# Side-chain preferences of an antibody Fv against the RecR Toprim domain

The target was the Toprim domain of recombination protein RecR from Geobacter metallireducens.

Target sequence: TSLCVVEEPQDLLAVERTRAFRGRYHVLQGALSPLNGVTPDRLRIAELMRRLEEGTVREVVIATNFSVEGETTALYLARQIKPLGIRVTRLAHGIP

Starting Fv, numbered sequentially along each chain: VH: QVQLVQSGAEVKKPGASVKVSCKGSGYDFIDYHYHWVRQAPGQRLEWIGEIDAALNIKRYNQKFKGRVTLTVDISASTAYMELSSLRSEDTAVYYCARSFLGELYLDIWGQGTLVTVSS VL: DVVMTQSPLSLPVTPGEPASISCRSSQSLYDDILGELLNWYLQKPGQSPQLLIYGGSNRYSGVPDRFSGSGSGTDFTLKISRVEAEDVGVYYCMQTDEYPYTFGQGTKVEIK

Backbone model:
């Protein structure tokens, strides 16, 4: 199965409109922001990692925004997930 | 000055447990993952596991699963590795090392702790 | 587990001459998002390991220019353009593509 990770609930709708993904979603409720003190424990990342440990997810699609914070978050997640043997891809979630 | 300082050498009998500490200073402890790597005499480096200080998420080399426990005490800026049911094959130098936000390289290492298991 | 194989295992060198160390993995270490998941460490006599190269080719802060990393996929090389006496020790490659993280056997570089 596939799991798409987005920053905010409304981003789920944006991804759905692209027709680029079919599957389940995980909403982080924000993005990493080192300059503003937003560290991994302030986001729903621990919950994400628990979902992945259940063993049913074969692919994670990272659909955070194409901003400094969104890219920082994408790299962080890829580092945590890649060594688990789960396929990780980056969805280009464009800013118009 | 950024550093990781480990507890001193230990001598243990087979079947005992050992707990090695790794105190970080000069940086924000919670921003890092702490890895443990050992090196038996004449052998290559062997990764034991890691712990994410912020999320308290742990990953273990399956070779050690069931015998190793990784913990952190954020208020003390200290990571711990406990290895139980010690065997003579566990004689090694045990290192801690850190990675920033789980980056996939270990930039600063502790000085190492020799653990000797003998009867 | 991903198997990492280094060659040579022993490398005597003359100071001022180049040195080259090979590392091969049992699977590709390339990731579309993260790049090459291969690092190089040096363990000098009596010391803990120190990071030299990460991501296949990126020198860590403070590492001299004479060290360079190259390669991709399954084959990686560490080069020292002009070996100095302080470069002696055991060099290890490490993969971070898949748990458990694994190291090569080490290459002992020594002055002959």
């Amino acid at each position: 199965t596939s799991l798409c990770v987005v920053e905010e609930p409304q981003d789920l709708l944006a991804v759905e409109r692209t027709r680029a993904f079919r599957g389940r979603y995980h909403v982080l409720q924000g993005a990493l922001s080192p300059l503003n003190g937003v560290t991994p424990d302030r986001l729903r990342i621990a919950e994400l990692m628990r979902r992945l440990e259940e063993g049913t997810v074969r692919e994670v699609v990272i659909a955070t925004n194409f901003s400094v914070e969104g890219e920082t978050t994408a790299l962080y997640l890829a580092r945590q997930i890649k060594p688990l043997g789960i396929r990780v891809t980056r969805l280009a979630h464009g800013i118009p | 000055q950024v550093q990781l300082v480990q507890s001193g050498a230990e001598v243990k009998k087979p079947g005992a447990s050992v707990k090695v500490s790794c105190k970080g200073s000069g940086y924000d402890f919670i921003d890092y993952h702490y890895h443990w790597v050992r090196q038996a005499p004449g052998q290559r480096l062997e990764w034991i596991g890691e712990i994410d200080a912020a999320l308290n998420i742990k990953r273990y080399n399956q070779k050690f699963k069931g015998r190793v426990t990784l913990t952190v005490d954020i208020s003390a800026s200290t990571a711990y590795m406990e290895l139980s049911s010690l065997r003579s094959e566990d004689t090694a130098v045990y290192y801690c090392a850190r990675s920033f936000l789980g980056e996939l390289y270990l930039d600063i290492w502790g000085q190492g702790t020799l653990v000797t298991v003998s009867s | 587990d991903v198997v990492m194989t280094q060659s040579p295992l022993s490398l005597p060198v003359t100071p001022g001459e180049p040195a080259s160390i090979s590392c091969r993995s049992s699977q590709s270490l390339y990731d579309d998002i993260l790049g090459e998941l291969l690092n190089w460490y040096l363990q000098k006599p009596g010391q803990s390991p120190q990071l030299l190269i990460y991501g296949g080719s990126n020198r860590y802060s403070g590492v001299p220019d004479r060290f360079s990393g190259s390669g991709s996929g399954t084959d990686f090389t560490l080069k020292i353009s002009r070996v100095e006496a302080e470069d002696v020790g055991v060099y290890y490659c490490m993969q971070t593509d898949e748990y458990p993280y694994t190291f090569g056997q080490g290459t002992k570089v020594e002055i002959k």

All structures and binding changes described here were computational predictions, not experimental observations.

## Heavy-chain CDR-H1 and CDR-H3

The first mutant, heavy-chain D31L in CDR-H1, was predicted to bind more strongly than the starting design. The aspartate had only grazed target T39, whereas leucine packed against both T39 and P34. A nonpolar side chain probably suited the proline ring and threonine methyl group better than a charge did. This mutant became the current lead.

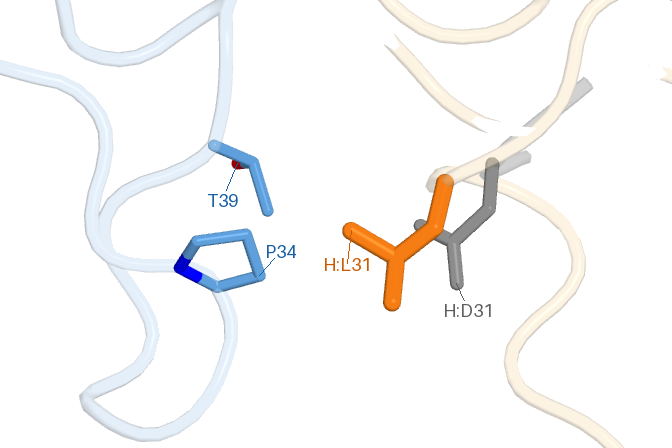
Heavy-chain D31L beside target P34 and T39, with the old side chain gray, the new one orange and target residues blue. Dashes in these pictures mark polar contacts in a single prediction; the description keeps to bonds found in a majority of the models.

Heavy-chain L101V, in CDR-H3, was expected to weaken the complex greatly and was discarded. Valine retained leucine's contacts with target P40 and Y76 and added P34. Elsewhere, heavy-chain H35 gained a hydrogen bond to target R79, while heavy-chain L31 lost target T39. These changes did not readily explain so large a penalty.

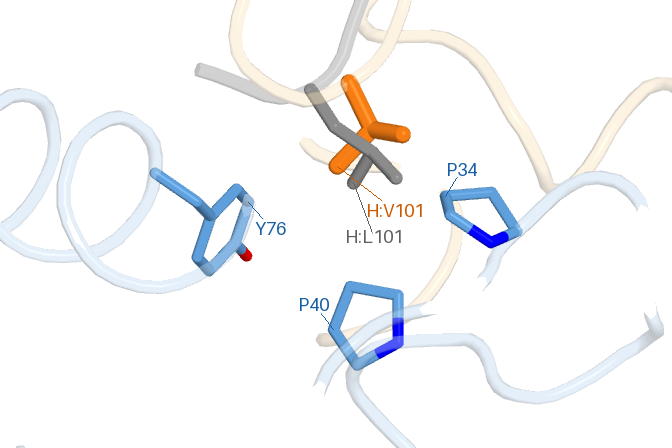
Heavy-chain L101V with target P34, P40 and Y76.

With heavy-chain L104E in place in CDR-H3, computed binding stayed about level. Glutamate lay against target R79 as leucine had, forming no salt bridge despite the complementary charges. The current lead was unchanged.

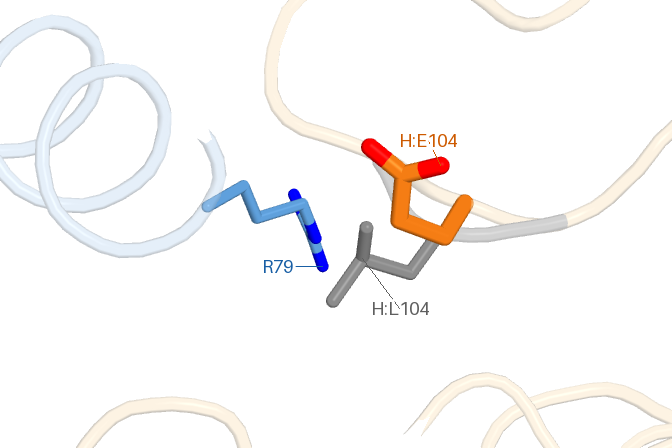
Heavy-chain L104E beside target R79.

The mutant combining heavy-chain H33F, in CDR-H1, with L104E was predicted to bind more strongly than the current lead. Histidine had touched and hydrogen-bonded to target R79; phenylalanine spread across Y76, R79 and Q80 on the target helix. Heavy-chain E104 now formed a salt bridge with R79. Heavy-chain D52 also gained packing against target Y76, and heavy-chain R59 reached target P83 and the Q80 backbone. Since L104E alone had been neutral, the gain appeared to require phenylalanine, possibly in cooperation with glutamate. Both swaps were carried forward.

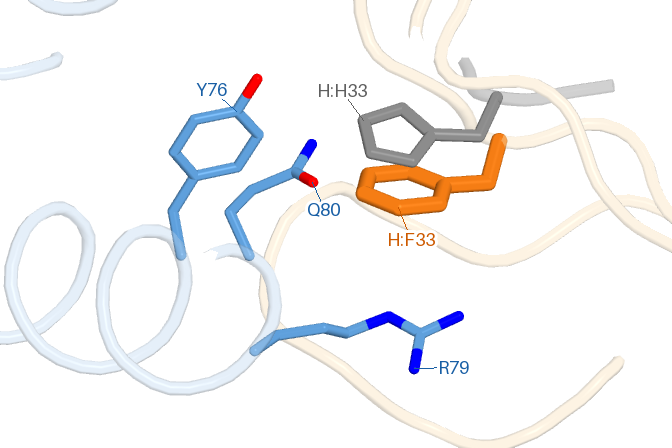
Heavy-chain H33F against target Y76, R79 and Q80.

## Around target T39 and the Y76 helix

Heavy-chain I30T, in CDR-H1, was expected to weaken the complex and was not kept. Isoleucine had rested against target T39, but threonine only brushed T39 and P40, and heavy-chain R59 lost target P83. The smaller, more polar side chain presumably covered this loop less effectively.

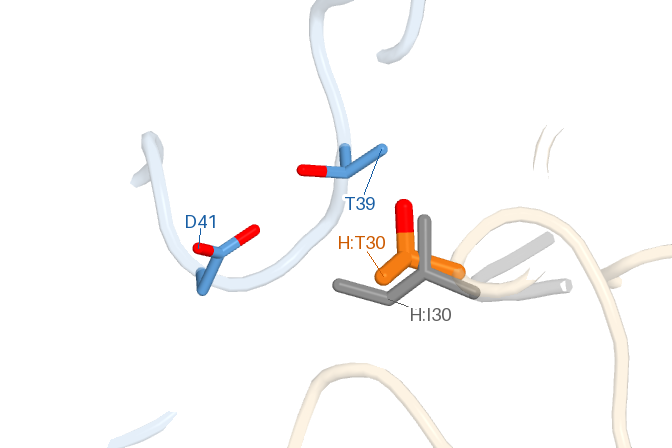
Heavy-chain I30T near target T39 and D41.

With heavy-chain F33Y and light-chain Y101P together, modelled binding fell. The new tyrosine preserved phenylalanine's packing and added a hydrogen bond to target Q80. In CDR-L3, proline gave up a marginal contact with target R79, while heavy-chain I30 lost target T39. Burying a hydroxyl or constraining the loop with proline could each have been costly, but their effects were not separated. Neither swap was retained.

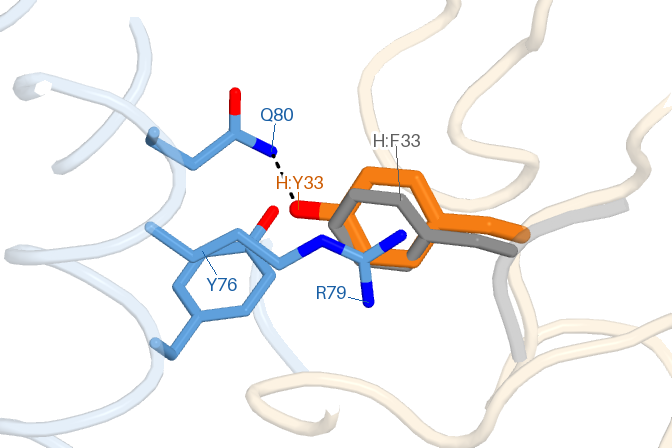
Heavy-chain F33Y with target Y76, R79 and Q80.

The heavy-chain A54I mutant, in CDR-H2, was predicted to bind more weakly than the current lead. Alanine had sat against target P40, whereas isoleucine met the charged D41. Heavy-chain I30, L31 and D52 all lost packing, although heavy-chain L101 and light-chain L37 gained some. The branched side chain may have been too bulky here, and alanine stayed.

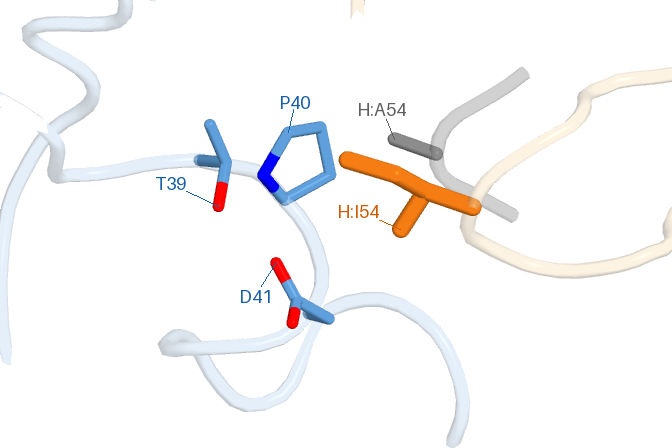
Heavy-chain A54I beside target T39, P40 and D41.

Heavy-chain G102S, in CDR-H3, was expected to strengthen the complex and joined the current lead. Glycine had scarcely reached target L75 and Y76, while serine packed against L75. Heavy-chain S99 and the backbone of heavy-chain F100 gained hydrogen bonds to target R79, although heavy-chain I30 and R59 lost packing. Serine may have steadied the flexible loop in a shape suited to that arginine.

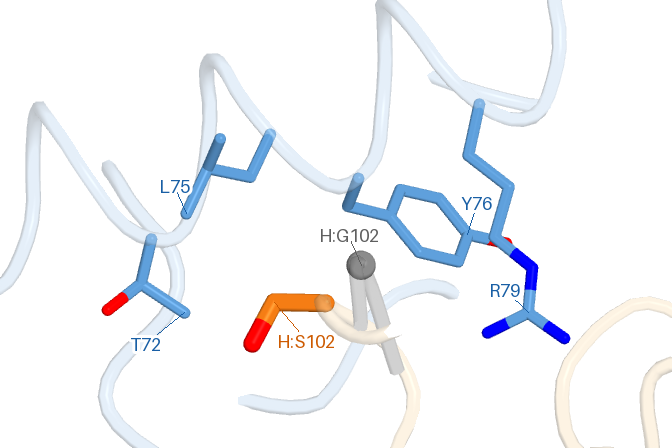
Heavy-chain G102S among target T72, L75, Y76 and R79.

## Light-chain CDR-L1

With light-chain L34N in place, predicted binding fell sharply, and the swap was rejected. Leucine had covered target L75 and A78, a nonpolar patch that an amide would probably suit poorly. The mutant could not be placed on the target with confidence, so its own contacts remained unknown.

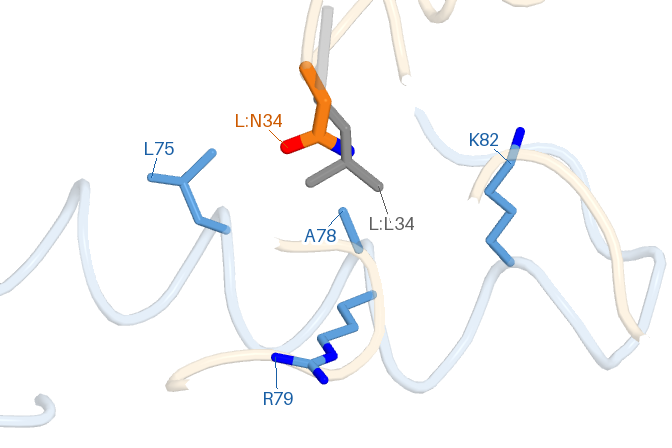
Light-chain L34N, superimposed on the earlier design's pose, with target L75, A78, R79 and K82.

## The heavy-chain loops along the target helix

The mutant carrying heavy-chain D52M and F100E was predicted to bind far more weakly than the current lead. In CDR-H2, methionine packed against target P40 and Y76 but forfeited aspartate's hydrogen bonds to Y76 and Q80. In CDR-H3, glutamate kept the backbone bond to target R79 but lost phenylalanine's contact with P34. Nearby contacts also shifted, so neither swap could be blamed alone. Both were dropped.

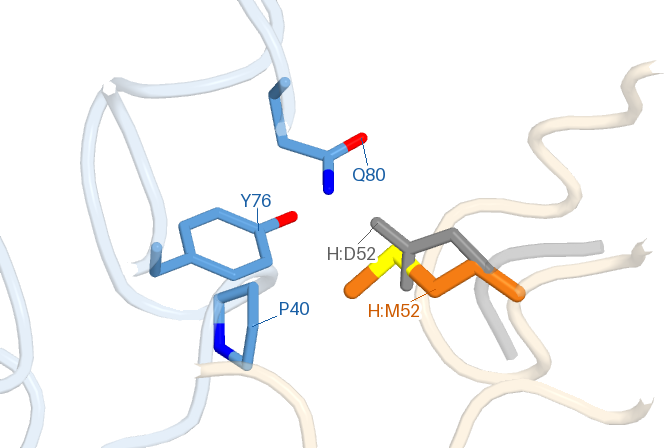
Heavy-chain D52M with target P40, Y76 and Q80.

Heavy-chain S102Y was expected to weaken the complex, so serine remained. Tyrosine reached target T72 and Y76 as well as L75, but heavy-chain F100 lost its contact with target P34 and its bond to R79, and heavy-chain L101 lost target P40. The large ring apparently gained surface at its neighbours' expense.

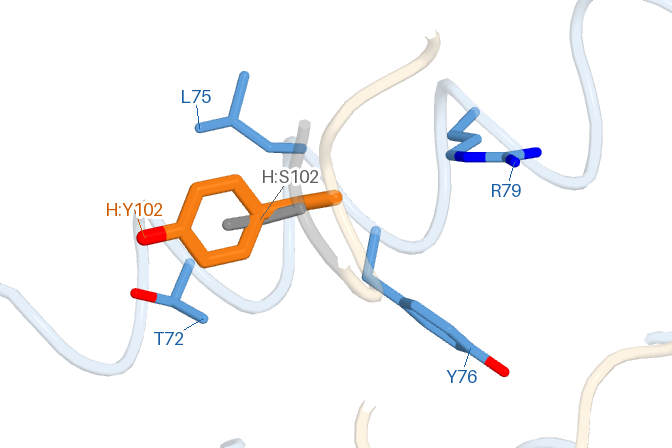
Heavy-chain S102Y among target T72, L75, Y76 and R79.

With heavy-chain R59H in CDR-H2, computed binding stayed roughly level. Arginine's hydrogen bond to the backbone of target Q80 gave way to a faint contact with P83, suggesting that the bond contributed little overall. The swap was not adopted.

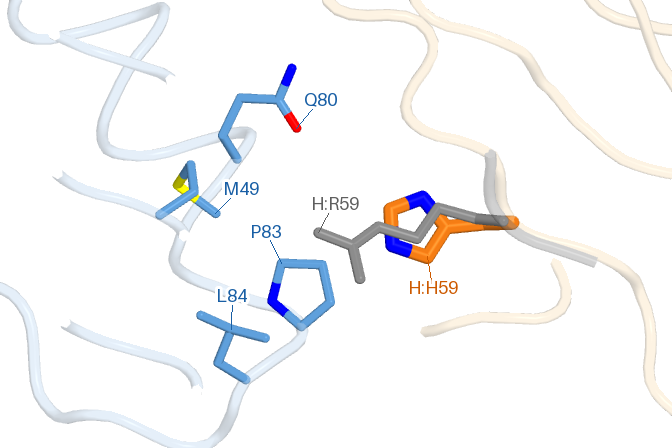
Heavy-chain R59H near target M49, Q80, P83 and L84.

The heavy-chain F33H reversion was predicted to bind more weakly than the current lead. Histidine recovered its hydrogen bond to target R79 but no longer covered Y76 and Q80, and heavy-chain S102 lost target L75. Broad aromatic packing seemed more valuable than the polar bond, and phenylalanine was kept.

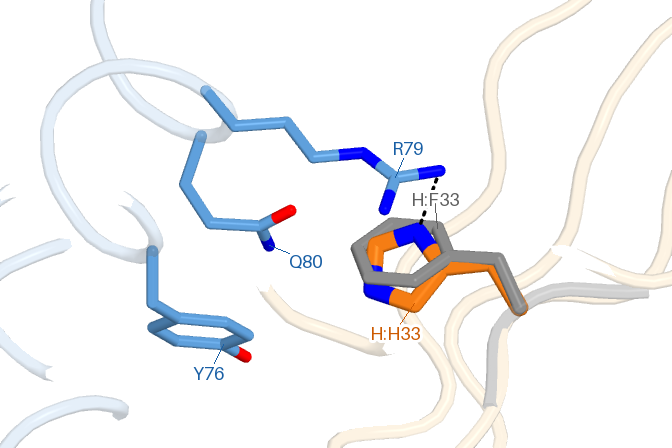
Heavy-chain F33H against target Y76, R79 and Q80.

Heavy-chain L101I was expected to leave the strength of the complex essentially unchanged and was not taken up. Isoleucine contacted target P40 and Y76 as leucine had, while heavy-chain I30 and L31 regained target T39. Because isoleucine and valine both branch near the backbone, valine's earlier penalty more likely reflected its smaller size than its branching.

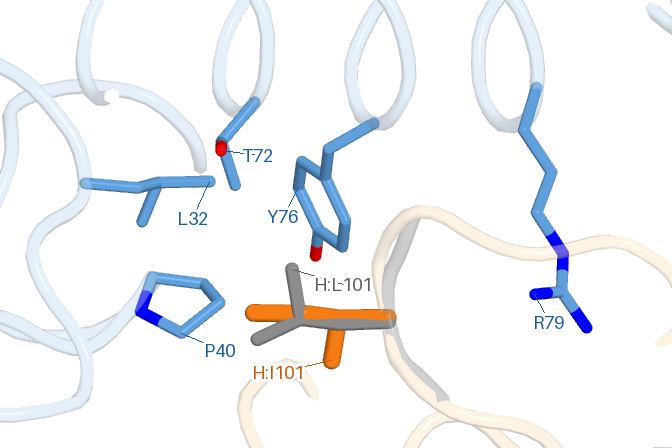
Heavy-chain L101I with target L32, P40, T72, Y76 and R79.

With heavy-chain L55R in CDR-H2, modelled binding held about steady. Arginine preserved leucine's packing against target P40, I45 and Y76, lost D41, and hydrogen-bonded to Y76 and Q80. Heavy-chain F33 and D52 lost their own contacts with Q80, and heavy-chain H35 its bond to target R79, so gains and losses plausibly cancelled. Leucine stayed.

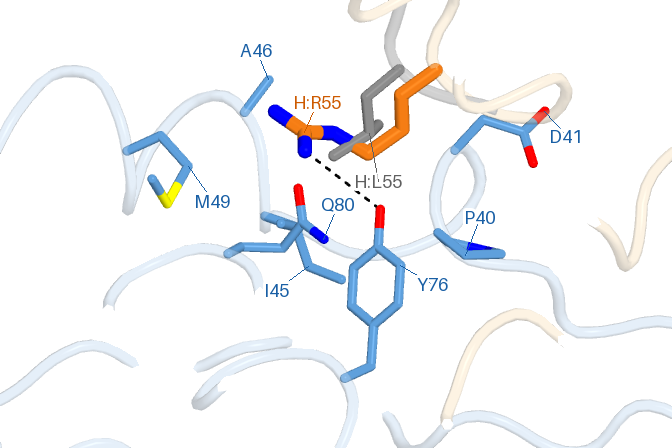
Heavy-chain L55R with target P40, D41, I45, Y76 and Q80.

The heavy-chain D52G mutant was predicted to bind on par with the current lead and was set aside. Glycine made no lasting target contact, abandoning the hydrogen bonds to Y76 and Q80, while heavy-chain I57 gained packing against Q80. Aspartate's bonds may only have repaid the cost of removing water from its charge. Their loss alone was therefore unlikely to explain the earlier result for D52M with F100E.

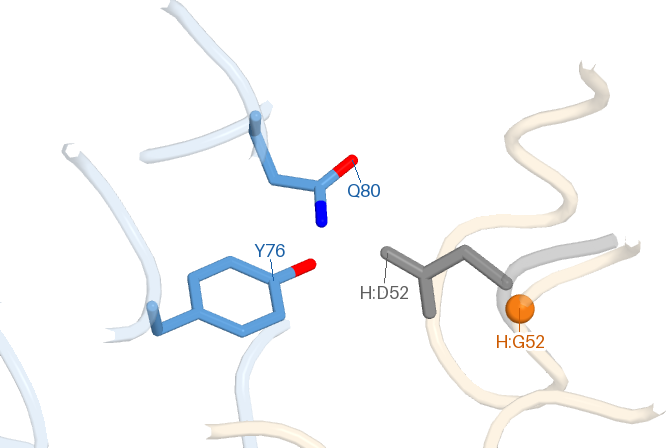
Heavy-chain D52G beside target Y76 and Q80.

Heavy-chain F33L was expected to weaken the complex and was rejected. Leucine merely skimmed target Q80, where phenylalanine had spanned Y76, R79 and Q80. Heavy-chain H35, S99 and F100 also lost their hydrogen bonds to R79. Hydrophobicity alone seemed insufficient, and the flat ring may have helped position the target arginine.

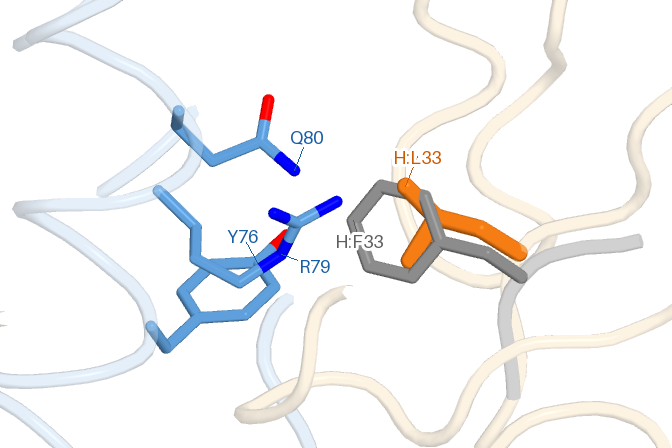
Heavy-chain F33L against target Y76, R79 and Q80.

With heavy-chain F33L and E103S combined, predicted binding fell below that of the current lead. Leucine showed the same contact losses as before. In CDR-H3, serine preserved glutamate's backbone hydrogen bond to target R79, an interaction needing no particular side chain, but did not make up the deficit. Neither swap was kept.

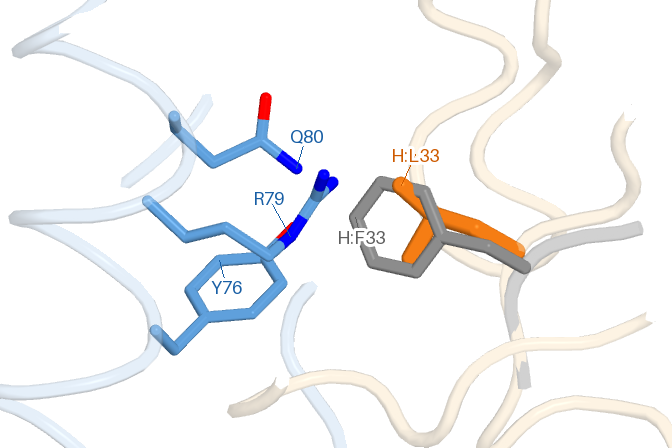
Heavy-chain F33L in the double mutant, with target Y76, R79 and Q80.

## The interface as a whole

The best design carried heavy-chain D31L, H33F, G102S and L104E with an unchanged light chain. It was predicted to bind far more strongly than the starting Fv, and its interface was modelled with confidence.

Final design: VH: QVQLVQSGAEVKKPGASVKVSCKGSGYDFILYFYHWVRQAPGQRLEWIGEIDAALNIKRYNQKFKGRVTLTVDISASTAYMELSSLRSEDTAVYYCARSFLSEEYLDIWGQGTLVTVSS VL: DVVMTQSPLSLPVTPGEPASISCRSSQSLYDDILGELLNWYLQKPGQSPQLLIYGGSNRYSGVPDRFSGSGSGTDFTLKISRVEAEDVGVYYCMQTDEYPYTFGQGTKVEIK

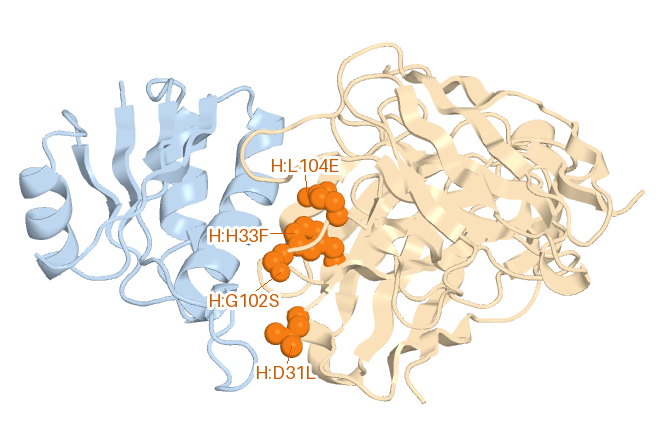
The final complex, with the target pale blue, the binder pale orange and side chains that differ from the start as orange spheres.

The predictions favored a binder that surrounded target R79 with polar partners and covered the nonpolar surfaces beside it. Heavy-chain E50 and E104 supplied salt bridges, while heavy-chain H35, S99 and the backbones of F100 and E103 supplied hydrogen bonds. The preferred heavy-chain residues for packing were phenylalanine at 33, leucine at 31, leucine or isoleucine at 101, and isoleucine at 30, with small side chains at 54 (alanine) and 102 (serine). Light-chain L34 covered target L75 and A78, and light-chain D31 and D97, which were never varied, paired with target K82.

The predictions disfavored asparagine at light-chain 34 and, in the heavy chain, valine at 101, threonine at 30, histidine or leucine at 33, and bulk at 54 or 102. Heavy-chain 52, 55 and 59 each tolerated a quite different residue. Added contacts were an unreliable guide, particularly when neighbouring residues lost theirs in exchange.